# Mutating a minibinder against ribosomal protein S16

The starting design is an 86-residue helical minibinder that lays its first and third helices against 30S ribosomal protein S16 from Streptococcus. Every structure and binding outcome here is a computational prediction, and none comes from an assay.

Target sequence: MIEIIYLNESKQEKLLTFPDFSELERAQHSCDISTPDYLKIVSLTINGQKIDYQGNYGDLYFFLLKEKHTFF

Starting design: SEEFREITKVFKKKLARMKRKARKLRGRNRREAEGGIRDYEKVLEEFKGAKSYAEGMRLNRKLRRMWKRTAKLIRRRHREELRASN

A model of the two together, with the target as the first chain:
């Protein structure tokens, strides 16, 4: 379970979840251009473990790929 | 390395999709879309040759921005052509 809390443009916390890494990867391949790449991630939890990630949503997949062995 | 290969696959899929959609455009609109696609291709080659994580991250952000801009342009031009054909 991957749980992502980000701030929307109105500074409200929003929750985005993926059952596993494969589903997060699938989202990266989509045609959806509305994804808020520039929005700040304020909380990242992987399988119940909180991860210290200081970045935007658009950089997250690259970060997770680099750290894939560590978290998955 | 693996992260660069996987990210490259994502950007290549987006590239192929943009090319397919751009081919449906006519005249100046198609040329405009193809220009954005060529610029994206150049940066993707730069990404494939990146030598550091920091360079890779910077180019990843640039490619995502270019993809969204070009995809929005193609979508907008396509709507305009559909309206003009009716």
């Amino acid at each position: 379970m991957i749980e992502i809390i980000y701030l929307n443009e109105s500074k409200q916390e929003k929750l985005l979840t993926f059952p596993d890494f494969s589903e997060l990867e699938r989202a990266q391949h989509s045609c959806d251009i509305s994804t808020p790449d520039y929005l700040k991630i304020v909380s990242l939890t992987i399988n119940g473990q909180k991860i210290d990630y200081q970045g935007n949503y658009g950089d997250l997949y690259f970060f997770l790929l680099k750290e894939k062995h560590t978290f998955f | 390395s693996e992260e660069f290969r996987e990210i490259t696959k994502v950007f290549k899929k987006k590239l192929a999709r943009m090319k397919r959609k751009a081919r449906k455009l006519r005249g100046r609109n198609r040329r405009e879309a193809e220009g954005g696609i060529r610029d994206y291709e150049k940066v993707l080659e730069e990404f494939k040759g990146a030598k550091s994580y920091a360079e890779g991250m910077r180019l990843n952000r640039k490619l995502r921005r270019m993809w969204k801009r070009t995809a929005k342009l193609i979508r907008r031009r396509h709507r305009e052509e559909l309206r003009a054909s009716n």

The binder's first helix runs past the target's Gln28, His29, Tyr61, Phe62 and Leu65. Its third helix reaches from the target's Phe62 and Asp59 to a loop carrying Cys31, Ile33 and Asp37. Each step makes one mutation in the incumbent, the best binder so far, and is judged against it.

## Lysine 13 to leucine

Lys13, on the binder's first helix, rests against the target's His29. Can leucine take its place?

Computed binding falls sharply, and the variant has no reliable pose. A branched hydrocarbon may be a poor partner for the polar histidine ring.

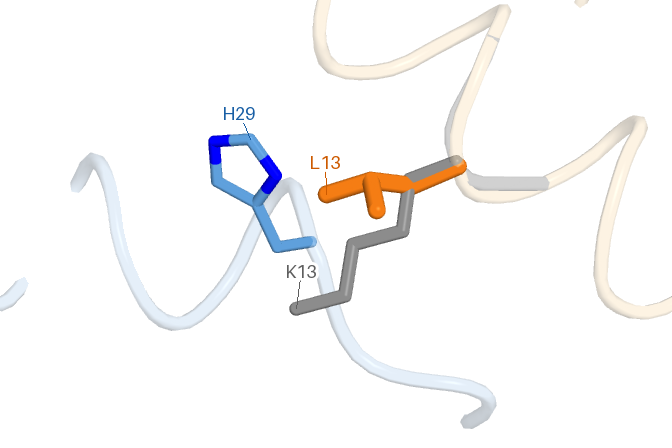
Lysine 13 (gray) to leucine (orange) beside target His29 (blue), with the variant overlaid on the earlier pose. These views use one predicted model apiece and draw its polar contacts as dashes; the description keeps to bonds found in a majority of the models.

## Tryptophan 67 to asparagine

The binder's Trp67, on the third helix, covers target Cys31, Asp32 and Ile33. What does asparagine do here?

It lowers computed binding and leaves the binder's placement uncertain. A small amide probably cannot cover the loop as the broad indole does.

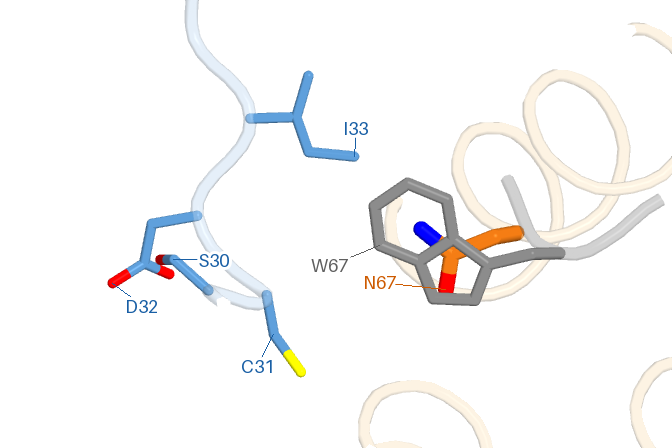
Tryptophan 67 to asparagine, with target Ser30, Cys31, Asp32 and Ile33.

## Lysine 13 to tyrosine

Does tyrosine, with its ring and hydroxyl, suit target His29 better than the binder's Lys13 does?

No, computed binding drops steeply, with no dependable pose. Since leucine also fares badly, the site may need lysine's flexibility or its charged tip.

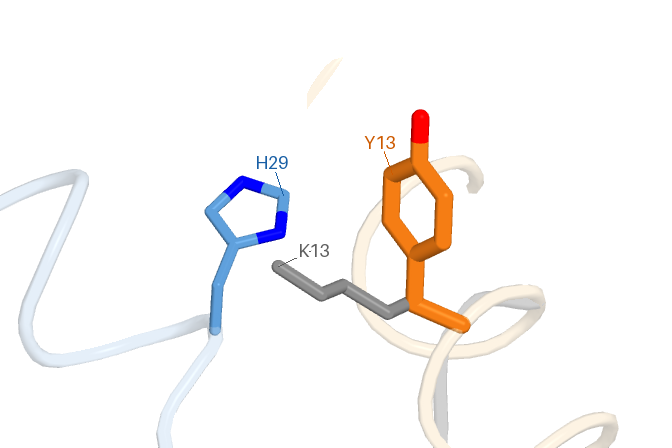
Lysine 13 to tyrosine near target His29, with the variant overlaid on the earlier pose.

## Glycine 56 to isoleucine

Gly56, on the binder's third helix, only grazes target Phe62. What follows from putting isoleucine there?

Computed binding goes down. Crowding around Phe62 is plausible, but there is no trustworthy pose to show it.

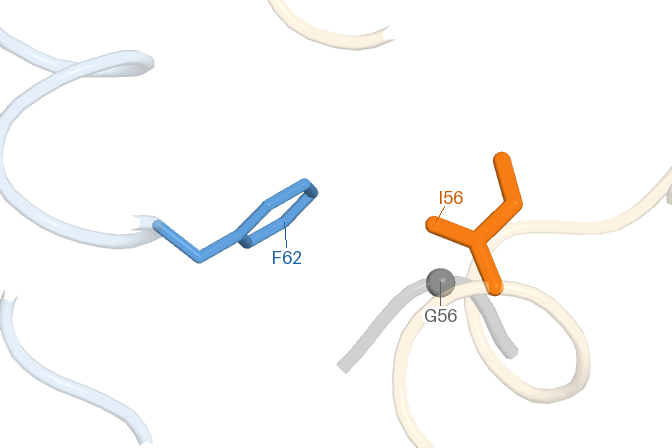
Glycine 56 to isoleucine beside target Phe62.

## Glutamate 2 to glutamine

At the start of the first helix, the binder's Glu2 brushes the target's Lys68. Does swapping its acid for an amide matter?

Computed binding goes up, and this variant becomes the incumbent. Gln2 holds no consistent target contact, though the binder's own Lys68 gains a hydrogen bond to the backbone of target Ile33. That distant change does not readily explain the result.

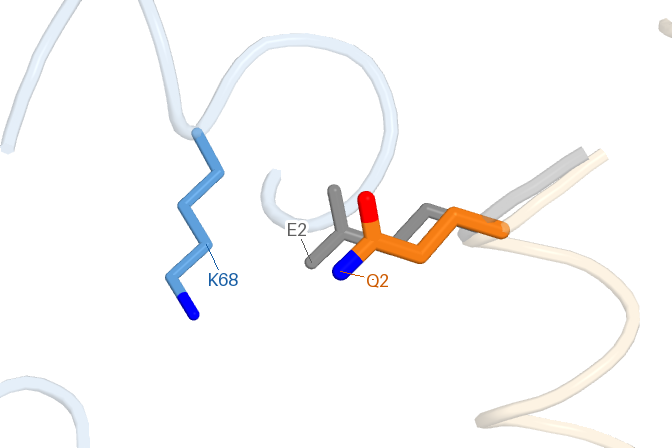
Glutamate 2 to glutamine, with target Lys68.

## Tyrosine 53 to isoleucine

The binder's Tyr53, on the third helix, lies against target Phe62 and Lys66. How does isoleucine compare?

Computed binding declines. Ile53 touches the same partners and binder Phe47 now meets target Phe62, but binder Lys68 loses its bond to target Ile33. A flat ring may fit this surface better than a branched chain.

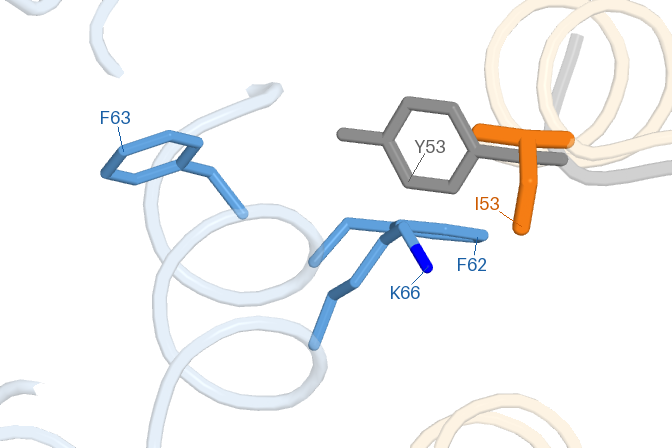
Tyrosine 53 to isoleucine, with target Phe62, Phe63 and Lys66.

## Valine 10 to methionine

Val10, on the binder's first helix, sits against target Gln28 and His29. What happens with the longer methionine?

Computed binding rises sharply, and the mutation is kept. Met10 retains those partners and reaches target Tyr61. Binder Lys13 also gains a hydrogen bond to His29, and binder Glu3 meets target Lys66. The flexible, nonpolar chain probably fills space that valine cannot reach.

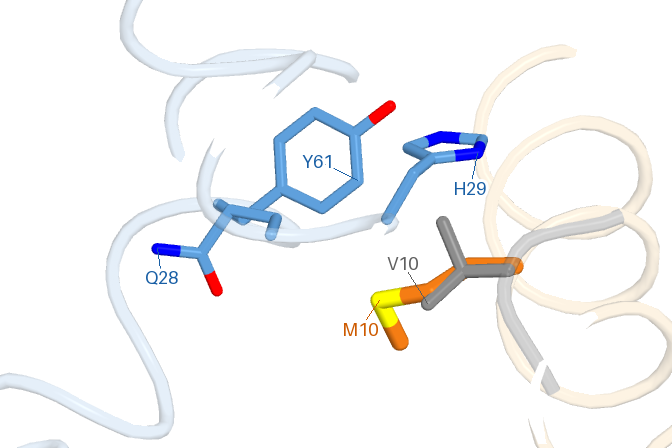
Valine 10 to methionine among target Gln28, His29 and Tyr61.

## Isoleucine 7 to alanine

One helical turn away, the binder's Ile7 touches target Tyr61, Phe62 and Leu65. What comes of trimming it to alanine?

Computed binding goes up, giving a new incumbent. Ala7 touches only Phe62, so the contacts do not explain the gain. Alanine may steady the helix or leave room for the binder's Met10.

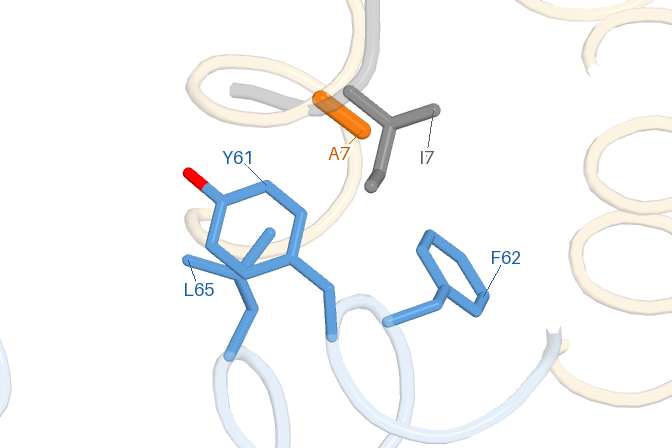
Isoleucine 7 to alanine, with target Tyr61, Phe62 and Leu65.

## Glutamine 2 to asparagine

In the present incumbent, Gln2 forms a hydrogen bond with target His69. Does a shorter amide change anything?

Computed binding stays about level, and glutamine remains. Asn2 has no lasting target contact, which suggests that this peripheral bond contributes little.

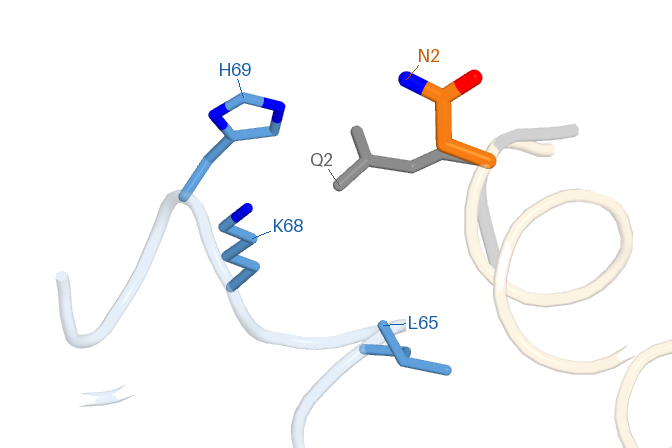
Glutamine 2 to asparagine, with target Leu65, Lys68 and His69.

## Methionine 10 to glutamine

The binder's Met10 nestles among target Gln28, His29 and Tyr61. Can glutamine, of similar length, stand in?

The result is a large fall in computed binding, without a reliable pose. Length alone seems insufficient, perhaps because burying a polar amide here is costly.

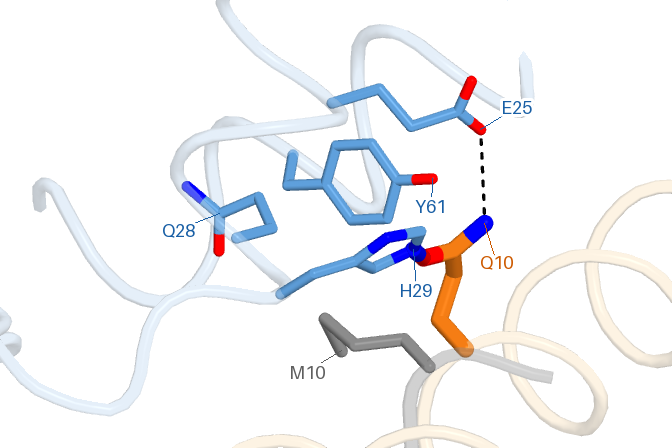
Methionine 10 to glutamine, with target Glu25, Gln28, His29 and Tyr61.

## Arginine 17 to alanine

Arg17, on the binder's first helix, hydrogen-bonds to the backbone of target His29 and lies along Ser30 and Cys31. How does alanine fare?

Computed binding goes down. Ala17 scarcely reaches Cys31, and binder Arg75 loses its hydrogen bond to that residue's backbone. Arginine's reach probably helps hold the loop.

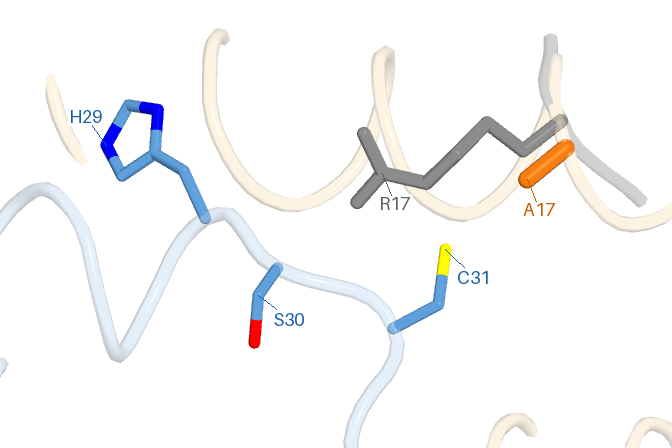
Arginine 17 to alanine, with target His29, Ser30 and Cys31.

## Arginine 64 to glutamine

From the third helix, the binder's Arg64 forms a salt bridge with target Asp37 and hydrogen-bonds to Gln28 and the Gly58 backbone. What if it becomes glutamine?

Computed binding plunges. Gln64 keeps only the Gly58 bond. Binder Trp67 gains contact with target Asp32, but binder Arg17 and Arg75 lose their bonds to the target's backbone. Lost charge and shorter reach may both contribute.

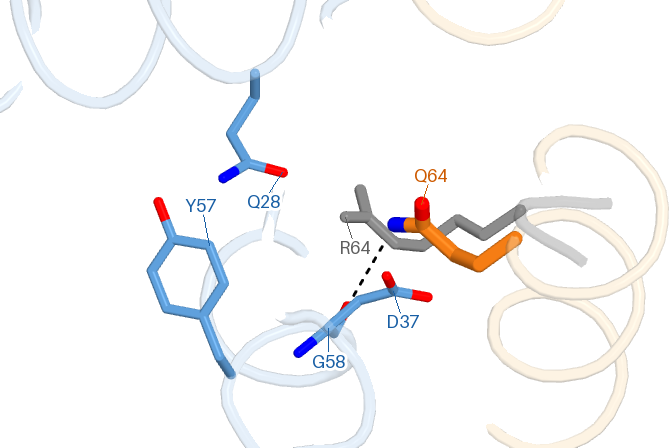
Arginine 64 to glutamine, with target Gln28, Asp37, Tyr57 and Gly58.

## Arginine 61 to phenylalanine

The binder's Arg61, also on the third helix, makes a salt bridge with target Asp59. Would phenylalanine serve?

Computed binding goes far down. Phe61 finds no stable partner, binder Lys13 and Arg17 lose their hydrogen bonds to target His29, and binder Arg64 sits less snugly on target Asp37. Removing the charge pair appears to loosen the wider interface.

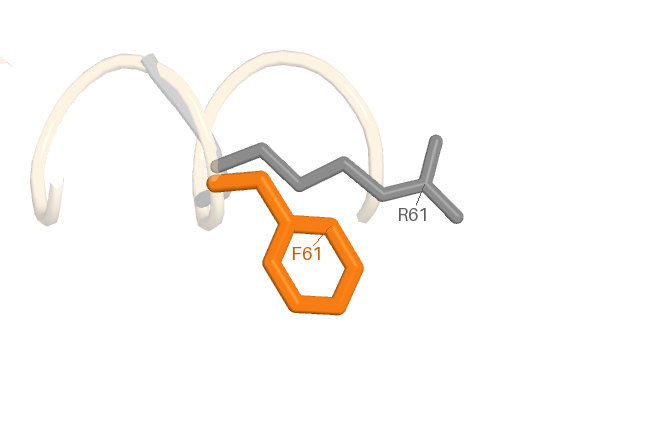
Arginine 61 to phenylalanine, with the old binder overlaid on the new pose and no target residue near enough to draw.

## Arginine 64 to lysine

The binder's Arg64 links target Gln28, Asp37 and Gly58. Is lysine, with the same charge, equivalent?

No, computed binding drops heavily. Lys64 bonds to Gln28 and the Gly58 backbone but misses Asp37, and binder Arg17 and Arg75 again lose their backbone bonds. Arginine's broad guanidinium group seems necessary to engage these partners together.

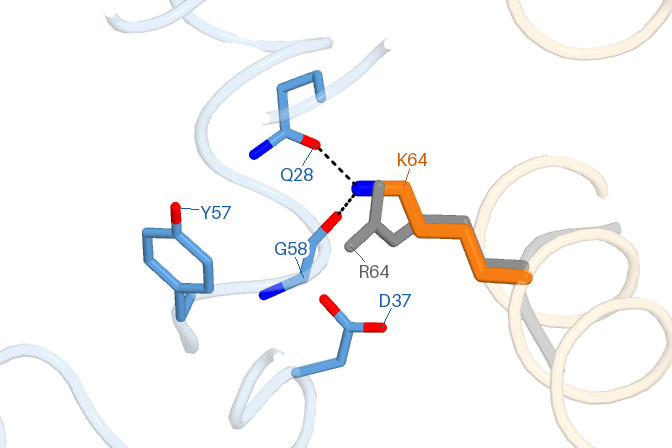
Arginine 64 to lysine, with target Gln28, Asp37, Tyr57 and Gly58.

## Arginine 65 to histidine

The binder's neighboring Arg65 only skims target Asp37. What does histidine change?

Computed binding hardly moves, so the incumbent stays. His65 is just as marginal to Asp37, while binder Met57 picks up target Phe63. Position 65 probably carries little of the interface.

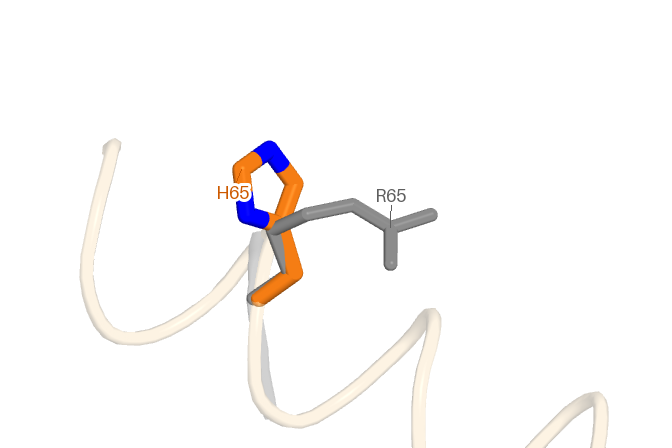
Arginine 65 to histidine, with no target residue near enough to draw.

## Lysine 9 to arginine

Lys9, on the binder's first helix, makes glancing contact with target His29. Does arginine make a difference?

Computed binding is essentially unchanged, and lysine is retained. Arg9 also just brushes His29, apparently too lightly for its shape to matter.

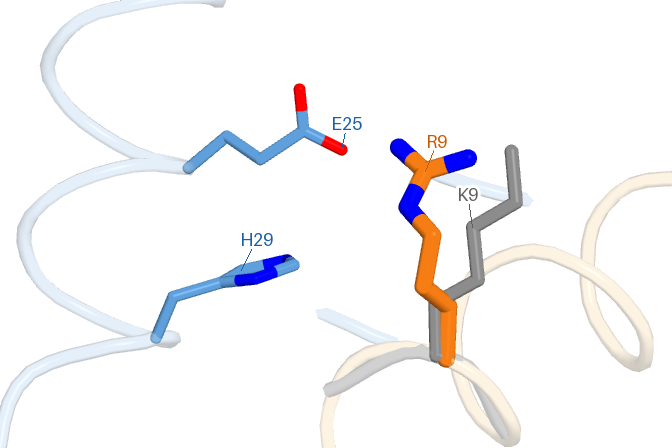
Lysine 9 to arginine, with target Glu25 and His29.

## Tyrosine 53 to glutamine

The binder's Tyr53 spans target Phe62 and Lys66. How does a flexible, polar glutamine do there?

It brings computed binding down. Gln53 keeps Lys66 but loses Phe62. Taken with the isoleucine result, this suggests a preference for an aromatic ring.

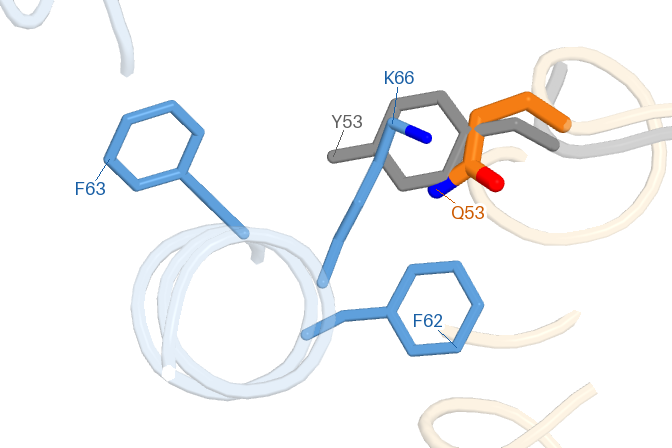
Tyrosine 53 to glutamine, with target Phe62, Phe63 and Lys66.

## Arginine 64 to phenylalanine

Besides its polar bonds, the binder's Arg64 presses against target Asp37 and Gly58. Can a phenyl ring fill that role?

Computed binding falls a long way. Phe64 touches Asp37 but cannot pair with its charge. Binder Trp67 and Lys68 gain contacts along the target loop, while binder Arg17 and Arg75 lose their backbone bonds. Bulk apparently cannot replace arginine's polar network.

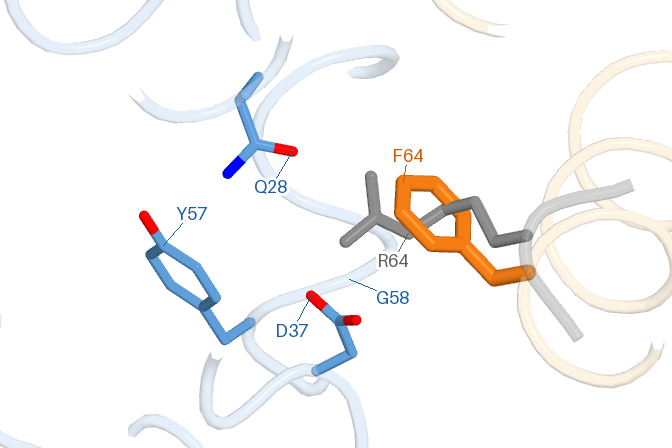
Arginine 64 to phenylalanine, with target Gln28, Asp37, Tyr57 and Gly58.

## The final design

The best design carries glutamate 2 to glutamine, valine 10 to methionine and isoleucine 7 to alanine. Its computed binding is far above that of the start, and its interface is predicted with confidence.

Final sequence: SQEFREATKMFKKKLARMKRKARKLRGRNRREAEGGIRDYEKVLEEFKGAKSYAEGMRLNRKLRRMWKRTAKLIRRRHREELRASN

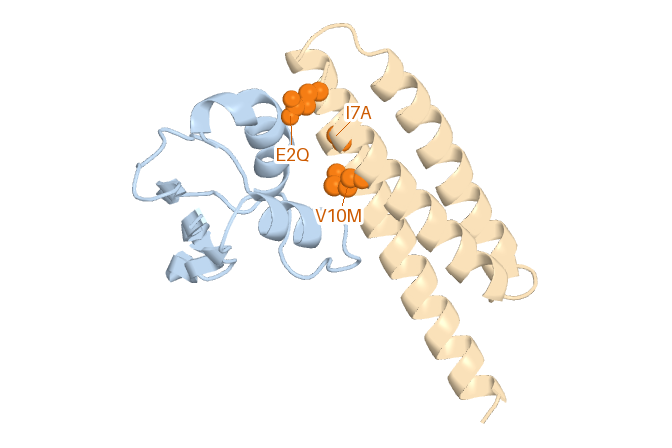
The final complex, with the target pale blue, the binder pale orange and the mutated side chains as orange spheres.

## What this target wants

The predictions favor arginines at binder positions 61 and 64, facing target Asp59 and Asp37. Along the target's stretch from His29 to Ile33, they favor lysine at binder position 13, arginine at 17 and tryptophan at 67. Around target Tyr61 and Phe62, they favor a long, nonpolar methionine at binder position 10, an aromatic ring at 53, and small residues at 7 and 56.

At the binder's edge, a neutral amide is preferred to glutamate at position 2, while 9 and 65 tolerate the replacements tried. The predictions argue against leucine or tyrosine at 13, a polar amide at 10, added bulk at 56, smaller side chains at 17, 53 or 67, and phenylalanine at 61. At 64 they disfavor every replacement tried, even lysine.